# Side-chain swaps in a minibinder against a Colletotrichum cyanovirin-N domain protein

The target was a cyanovirin-N domain-containing protein from Colletotrichum.

Target sequence: MIFRDIKVLGHFVVLCSVLNHASGQQQVSQLVQREPSVQPREFLLSCVDWGTLKDAKYNMAAYCRTTTGNWTWSVLDLNHCLVNNNGTLIAQDEGYFFLTADSCSSDNATTSWANYKCSTKAIERSGGNIDHDIDLNGVVGNDNGTLVCGSHAYKGRVLSQEQVHWSKDGIVVS

Starting minibinder: DIDEVIEEAVREGRALRITREQFRELVERIQEEGGKLRRRGKTIYVQQINGEYYIYSLDEEDV

Folding the sequences together gives this model.
């Protein structure tokens, strides 16, 4: 039985898991004490205003805190961070998920996870696609104001503030 | 030779196993061709599954 079917049915077992996490103690001192300068994952601890690029949906940008307390924009190509493992998005260096994933979008409505969803191919489905989500907060980090990912700390590209504009369909980089 | 691998993928109606080096070369070729590799009315896909690499083709649905 696929675990996905249980989740789709909206069974309150998932709600009980959420309630257990909500009733559990949160390590406030850990969240406050985290250094923003070098974080191999959990970029949301020190980055804000993140999203995917309007015209380059495999790229993300965020406004991240530096070691000196300043803030910089950077853009990261998620092809260096993610693989489509036969329909499932997972973290993997140089995964080049664009080869078999499309229709990607991001959801930045919360401060505790960074939802990213694509339509993914799996070989047994002969070209059929299924939507699959991943939490980028478990994949992407912040290295002194610049987005990073992977076991080799693949580093994004720094942007000036004049290069970054918001649109309703995502971030525009000029 | 990835050109022979591509041609075999076009002829075959199933996924074919390829090496990691062939996968790397195919990624570069696909990027050079604008992110999509088409041959004889088919689109070529490469995919990683649990550390193994595959190539296959599907008929184009758009003209």
């Amino acid at each position: 039985m696929i675990f996905r079917d249980i989740k789709v049915l909206g069974h309150f077992v998932v709600l009980c898991s959420v309630l257990n996490h909500a009733s559990g103690q949160q390590q406030v001192s850990q969240l406050v004490q985290r250094e923003p300068s070098v974080q191999p994952r959990e970029f949301l601890l020190s980055c804000v205003d993140w999203g995917t690029l309007k015209d380059a949906k495999y790229n993300m940008a965020a406004y991240c805190r530096t070691t000196t307390g300043n803030w910089t924009w950077s853009v990261l190509d998620l092809n260096h961070c993610l693989v489509n493992n036969n329909g499932t998005l997972i973290a993997q260096d140089e995964g080049y998920f664009f080869l078999t994933a499309d229709s990607c979008s991001s959801d930045n409505a919360t401060t505790s996870w960074a939802n990213y969803k694509c339509s993914t191919k799996a070989i047994e489905r002969s070209g059929g696609n299924i939507d699959h989500d991943i939490d980028l907060n478990g994949v992407v980090g912040n290295d002194n104001g610049t987005l990073v990912c992977g076991s080799h700390a693949y580093k994004g590209r720094v942007l000036s503030q004049e290069q970054v504009h918001w649109s309703k369909d995502g971030i525009v980089v000029s | 030779d990835i050109d022979e691998v591509i041609e075999e993928a076009v002829r075959e109606g199933r996924a074919l196993r390829i090496t990691r080096e062939q996968f790397r070369e195919l990624v570069e070729r696909i990027q050079e061709e604008g992110g999509k590799l088409r041959r004889r009315g088919k689109t070529i896909y490469v995919q990683q599954i649990n550390g193994e690499y595959y190539i296959y083709s599907l008929d184009e649905e758009d003209v």

Nothing here was measured; every structure and every effect on binding was predicted.

## 1. p.Val46Thr

Binder Val46, on strand 2, only grazed target Leu99 and Thr100. The predicted affinity of the threonine mutant came out behind that of the starting design, which remained the current lead. No reliable bound arrangement emerged. Threonine is about the size of valine, so the likely problem was a polar hydroxyl near the target's leucine.

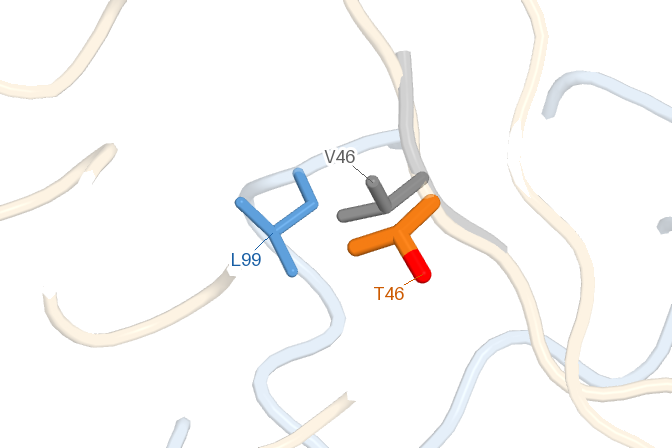
p.Val46Thr beside target Leu99, with the old side chain in gray, the new one in orange and the target in blue. The close-ups each come from a single predicted structure, whose polar contacts are dashed; some don't hold up in repeat predictions, and the text doesn't count them.

## 2. p.Val46Leu

The same lightly engaged valine became the larger leucine. Modelled binding was preserved, and the lead did not change. Leu46 rested against target Leu99, suggesting that there was room for more hydrocarbon but little reward for it.

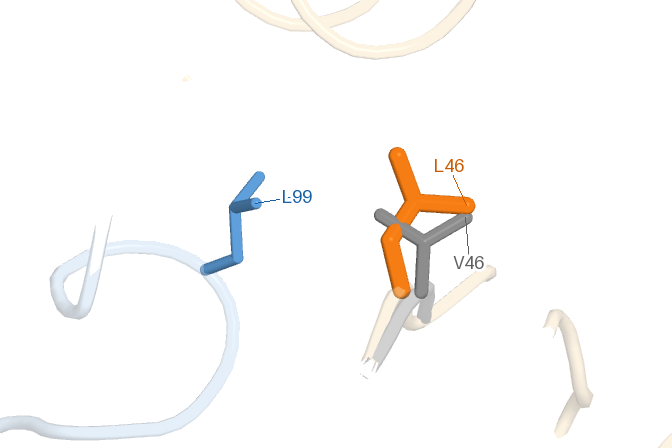
p.Val46Leu next to target Leu99.

## 3. p.Gln47Phe

Binder Gln47, on strand 2, lay against target Thr100 and hydrogen-bonded to the backbone of target Lys121. Set against the current lead, the phenylalanine mutant was far inferior in predicted binding. It could not be placed with confidence, plausibly because a bulky ring cannot supply the amide's hydrogen bond.

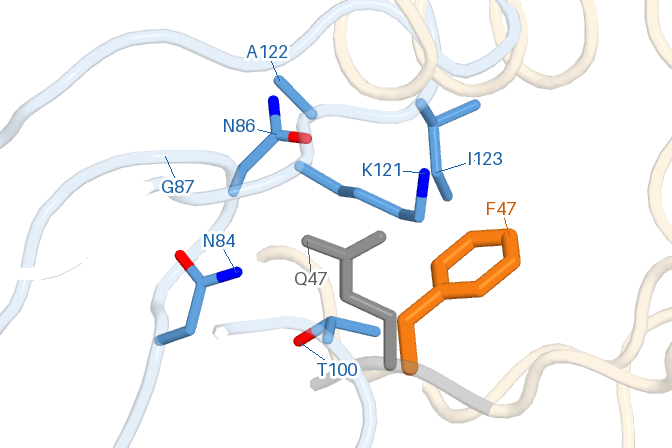
p.Gln47Phe laid onto the earlier design's pose, near target Asn86, Thr100 and Lys121.

## 4. p.Gln31Tyr

Binder Gln31, on helix 2, leaned on target Phe98. The swap to tyrosine left computed binding about as it was and was not kept. Tyr31 touched target Tyr96 as well as Phe98, but the added aromatic contact brought no evident benefit.

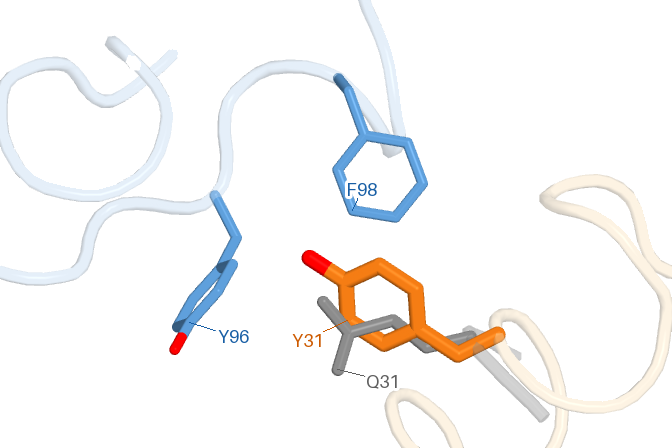
p.Gln31Tyr with target Tyr96 and Phe98.

## 5. p.Gln31Ala

Alanine removed most of the binder side chain that met target Phe98. This mutant's predicted affinity fell behind the lead's, and its docking was uncertain. Since glutamine and tyrosine both served, position 31 probably needed enough length to reach the target's ring.

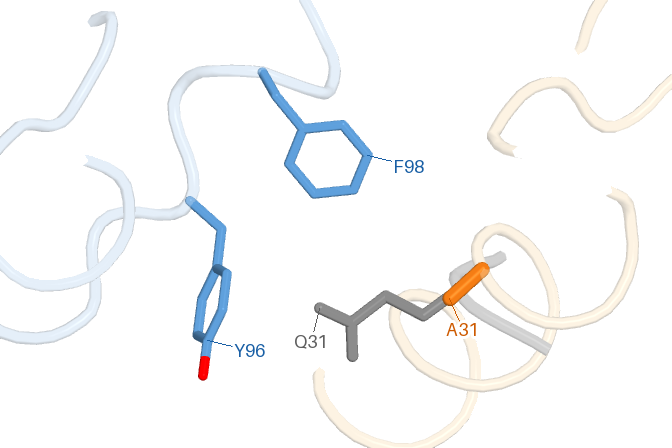
p.Gln31Ala facing target Tyr96 and Phe98.

## 6. p.Tyr45Lys and p.Asn50Gln

Binder Tyr45, on strand 2, sat against target Thr100 and Lys121, while binder Asn50, in a loop, hydrogen-bonded to target Asn85 through both backbone and side chain. Predicted binding under the paired swaps was severely impaired, with no dependable complex. The new lysine may have repelled target Lys121, or the longer glutamine may have misplaced its amide; this mutant could not separate the two.

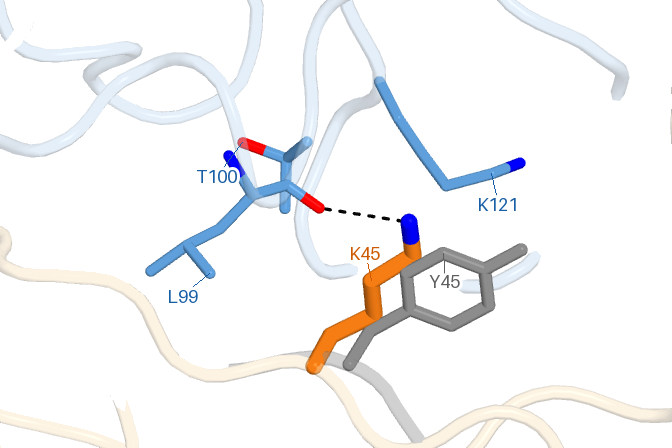
p.Tyr45Lys near target Leu99, Thr100 and Lys121.

## 7. p.Gln47Tyr

Tyrosine replaced the binder glutamine that touched target Thr100 and bonded to the Lys121 backbone. Compared with the lead, its modelled binding was inferior, and no convincing pose was found. Tyrosine can donate a hydrogen bond, but its rigid ring probably could not put the donor where glutamine did.

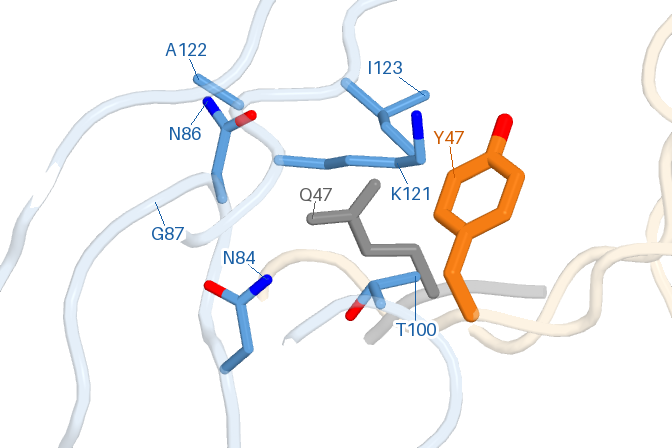
p.Gln47Tyr among target Asn86, Thr100, Lys121 and Ile123.

## 8. p.Phe23Tyr and p.Gln48Met

Binder Phe23, on helix 2, contacted target Leu99. Binder Gln48, on strand 2, touched target Val83 and hydrogen-bonded to target Gln92. Together the swaps weakened predicted binding and left the binder's placement unresolved. A hydroxyl beside leucine and the loss of an amide were both plausible costs, though neither was tested alone.

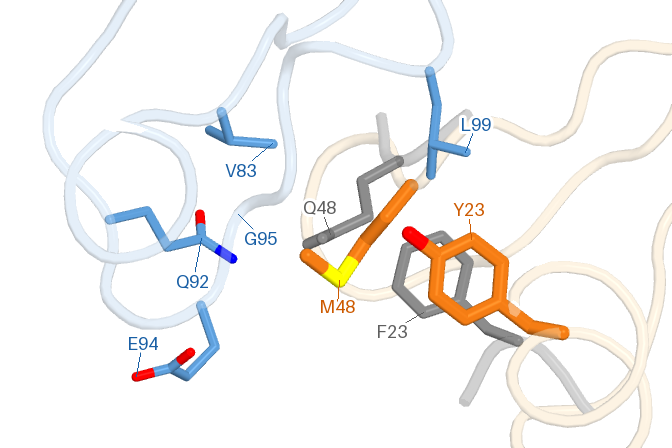
p.Gln48Met and p.Phe23Tyr with target Val83, Gln92 and Leu99.

## 9. p.Tyr45Phe

This swap took the hydroxyl off the binder ring that lay on target Thr100 and Lys121. Computed affinity came out about even, and the lead kept its tyrosine. Phe45 held the same contacts, so the ring seemed to matter more than the hydroxyl.

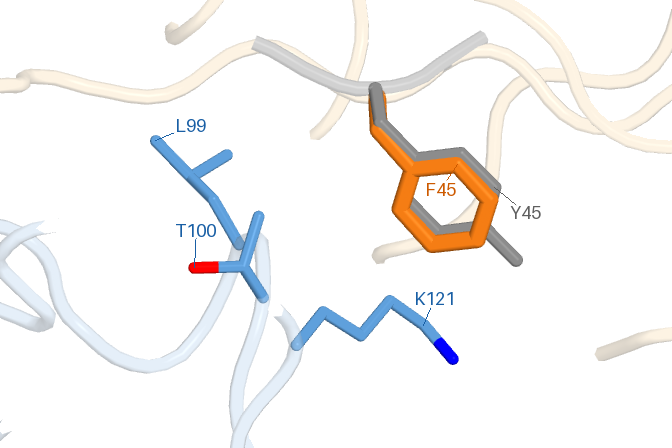
p.Tyr45Phe against target Leu99, Thr100 and Lys121.

## 10. p.Tyr45Phe and p.Asn50Ala

The same ring swap was paired with removal of the binder amide that bonded to target Asn85. Modelled binding was badly impaired, and no trustworthy complex resulted. Because p.Tyr45Phe alone had been neutral, the loss of the Asn50 side chain was the likely cause.

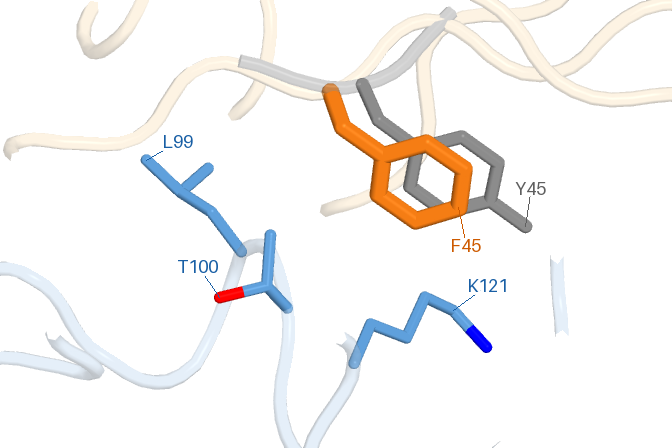
The p.Tyr45Phe half of the pair, with target Leu99, Thr100 and Lys121.

## 11. p.Ile49Val

Binder Ile49, on strand 2, touched target Asn86 and Ile123. Set against the lead, the valine mutant was superior in predicted binding and became the current lead. Val49 kept the Asn86 contact and lost Ile123, while binder Gln48 gained a backbone-to-backbone hydrogen bond with target Asn86. Trimming a methyl group may have let the strand settle closer to that target loop.

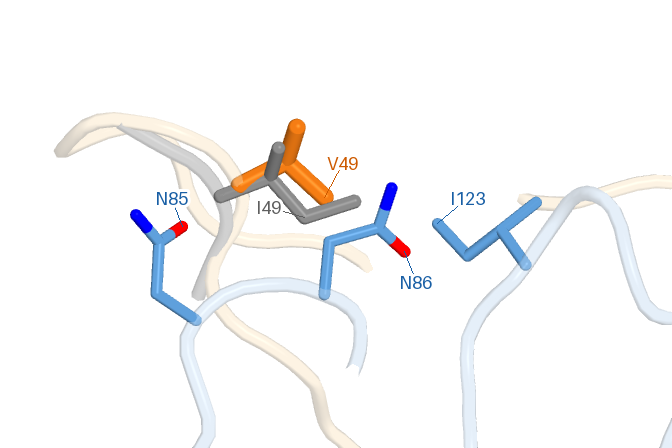
p.Ile49Val beside target Asn85, Asn86 and Ile123.

## 12. p.Gln31Glu and p.Gln47Asp

In the Val49 lead, binder Gln31 met target Phe98, and binder Gln47 touched target Asn86 and Thr100 while bonding to the Lys121 backbone. These acidic swaps greatly weakened predicted binding, leaving no credible pose. Aspartate is shorter than glutamine and lacks its hydrogen-bond donor, and glutamate would put charge by an aromatic ring. Either could have contributed.

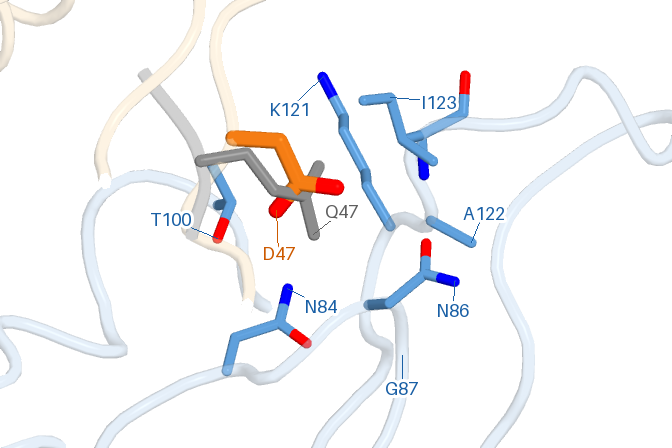
p.Gln47Asp near target Asn86, Thr100 and Lys121.

## 13. p.Gln47Asn

Asparagine shortened by one carbon the binder side chain that reached target Asn86, Thr100 and Lys121. Its expected affinity came out behind the lead's. Asn47 still bonded to the Lys121 backbone, hydrogen-bonded to Thr100 and touched target Ile123, and binder Glu61 gained a salt bridge with target Lys121. The Asn86 contact disappeared, but with so much gained, the contacts did not clearly explain the result.

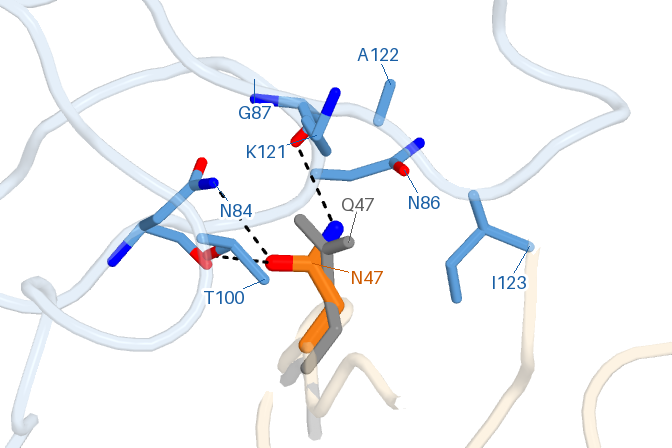
p.Gln47Asn among target Asn86, Thr100, Lys121 and Ile123.

## 14. p.Tyr45Trp and p.Val46Asp

In the current lead, binder Tyr45 lay on target Thr100 and Lys121, and binder Val46 on target Leu99. Computed binding under these swaps was heavily impaired, with no well-defined complex. A charge beside leucine looked costly, in keeping with the threonine result at position 46, but tryptophan's bulk could also have hurt.

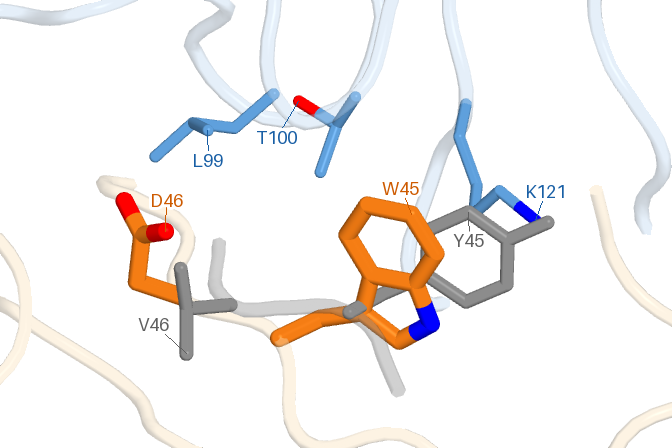
p.Tyr45Trp and p.Val46Asp with target Leu99, Thr100 and Lys121.

## 15. p.Asn50Leu

Leucine, similar in size but nonpolar, replaced the binder asparagine that hydrogen-bonded to target Asn85. Against the lead, its predicted binding was far inferior, and it could not be docked reliably. Along with the glutamine and alanine double mutants, this suggested a need for an amide at asparagine's particular reach.

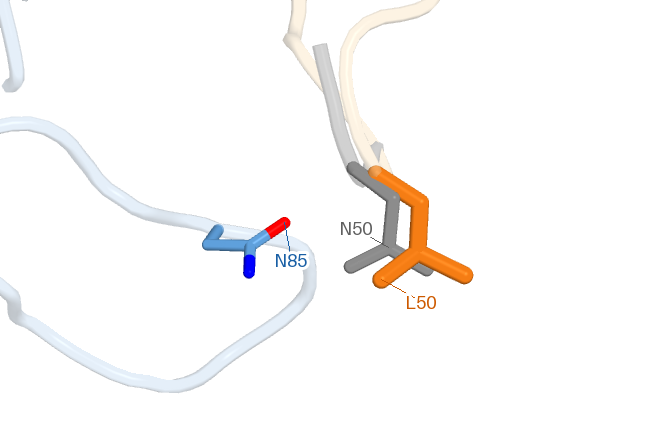
p.Asn50Leu next to target Asn85.

## 16. p.Gln47Ile and p.Gln48Arg

Binder Gln47 engaged target Asn86, Thr100 and Lys121, while binder Gln48 touched target Val83 and bonded to target Gln92 and the Asn86 backbone. These adjacent strand swaps sharply weakened modelled binding, and no secure placement was found. Losing both amides probably disrupted the hydrogen bonding, though each swap's share remained unknown.

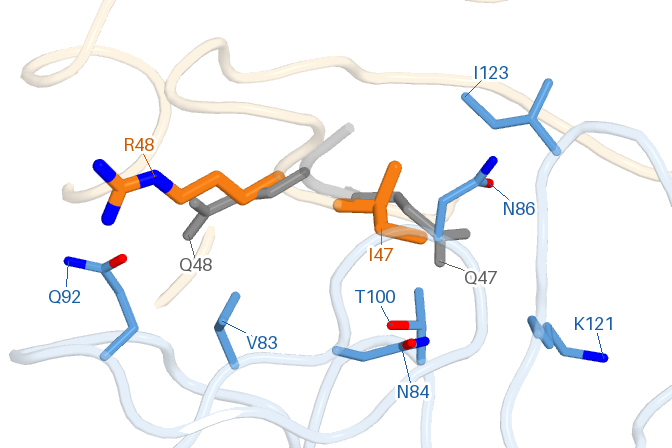
p.Gln48Arg and p.Gln47Ile with target Val83, Asn86, Gln92, Thr100 and Lys121.

## 17. p.Ala15Asn and p.Ile30Thr

Binder Ala15, in a loop, touched target Ile123, and binder Ile30, on helix 2, lay against target Phe98 and Leu99. The double mutant's predicted affinity came out far ahead, making it the current lead. Asn15 and Thr30 kept the same partners, and binder Gln48 gained a hydrogen bond to the backbone of target Gly95. The binder may have shifted its seating, but the local contacts did not explain so large a gain, and neither swap could be credited alone.

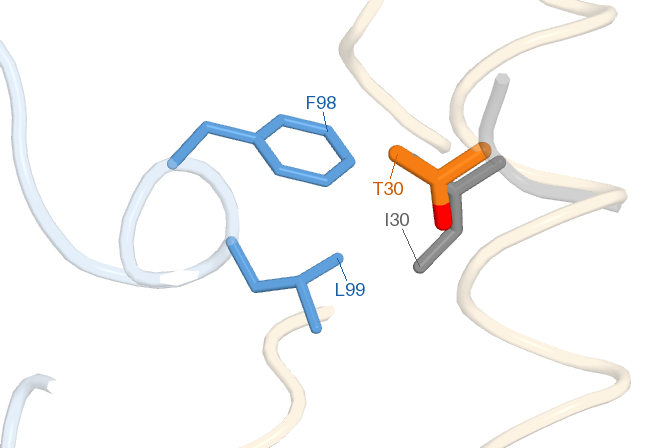
p.Ile30Thr against target Phe98 and Leu99.

## The final design and what the predictions favored

The best design carried p.Ala15Asn, p.Ile30Thr and p.Ile49Val. It was predicted to bind far better than the start, with a confidently modelled interface.

Final sequence: DIDEVIEEAVREGRNLRITREQFRELVERTQEEGGKLRRRGKTIYVQQVNGEYYIYSLDEEDV

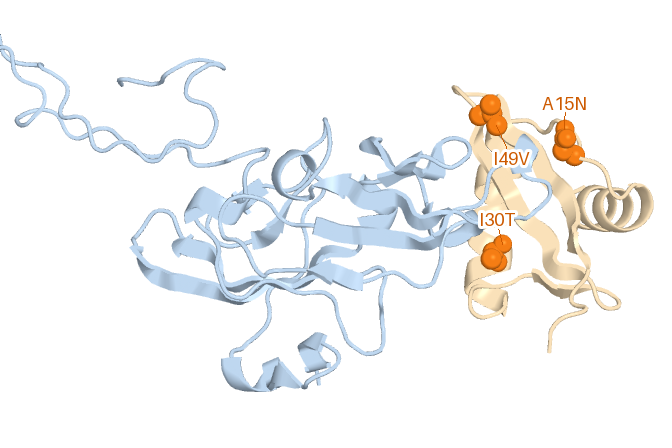
The final complex, with the target in pale blue, the binder in pale orange and the side chains changed from the start as orange spheres.

The predictions favored a hydrogen-bonding stretch along binder strand 2 and the following loop. Gln47, which in the final design bonded to the backbones of target Asn84 and Lys121, outperformed every replacement, even asparagine. Binder Asn50 paired with target Asn85, and every mutant lacking it fell far behind. Binder Gln48 linked target Asn86, Gln92 and Gly95, although it was never swapped alone. At binder position 49, valine was preferred to isoleucine.

Around that stretch, the models favored packing against the target's Phe98, Leu99 and Thr100. On the binder, that meant tyrosine or phenylalanine at 45, valine or leucine at 46, and glutamine or tyrosine at 31, with Phe23 retained. Asn15 and Thr30 were favored as a pair.

The binder changes to avoid, by these predictions, were rings or a shorter side chain at 47, loss of asparagine at 50, polarity at 46 and truncation at 31. Every mutant that introduced a charge also fared far worse, though each carried a second swap.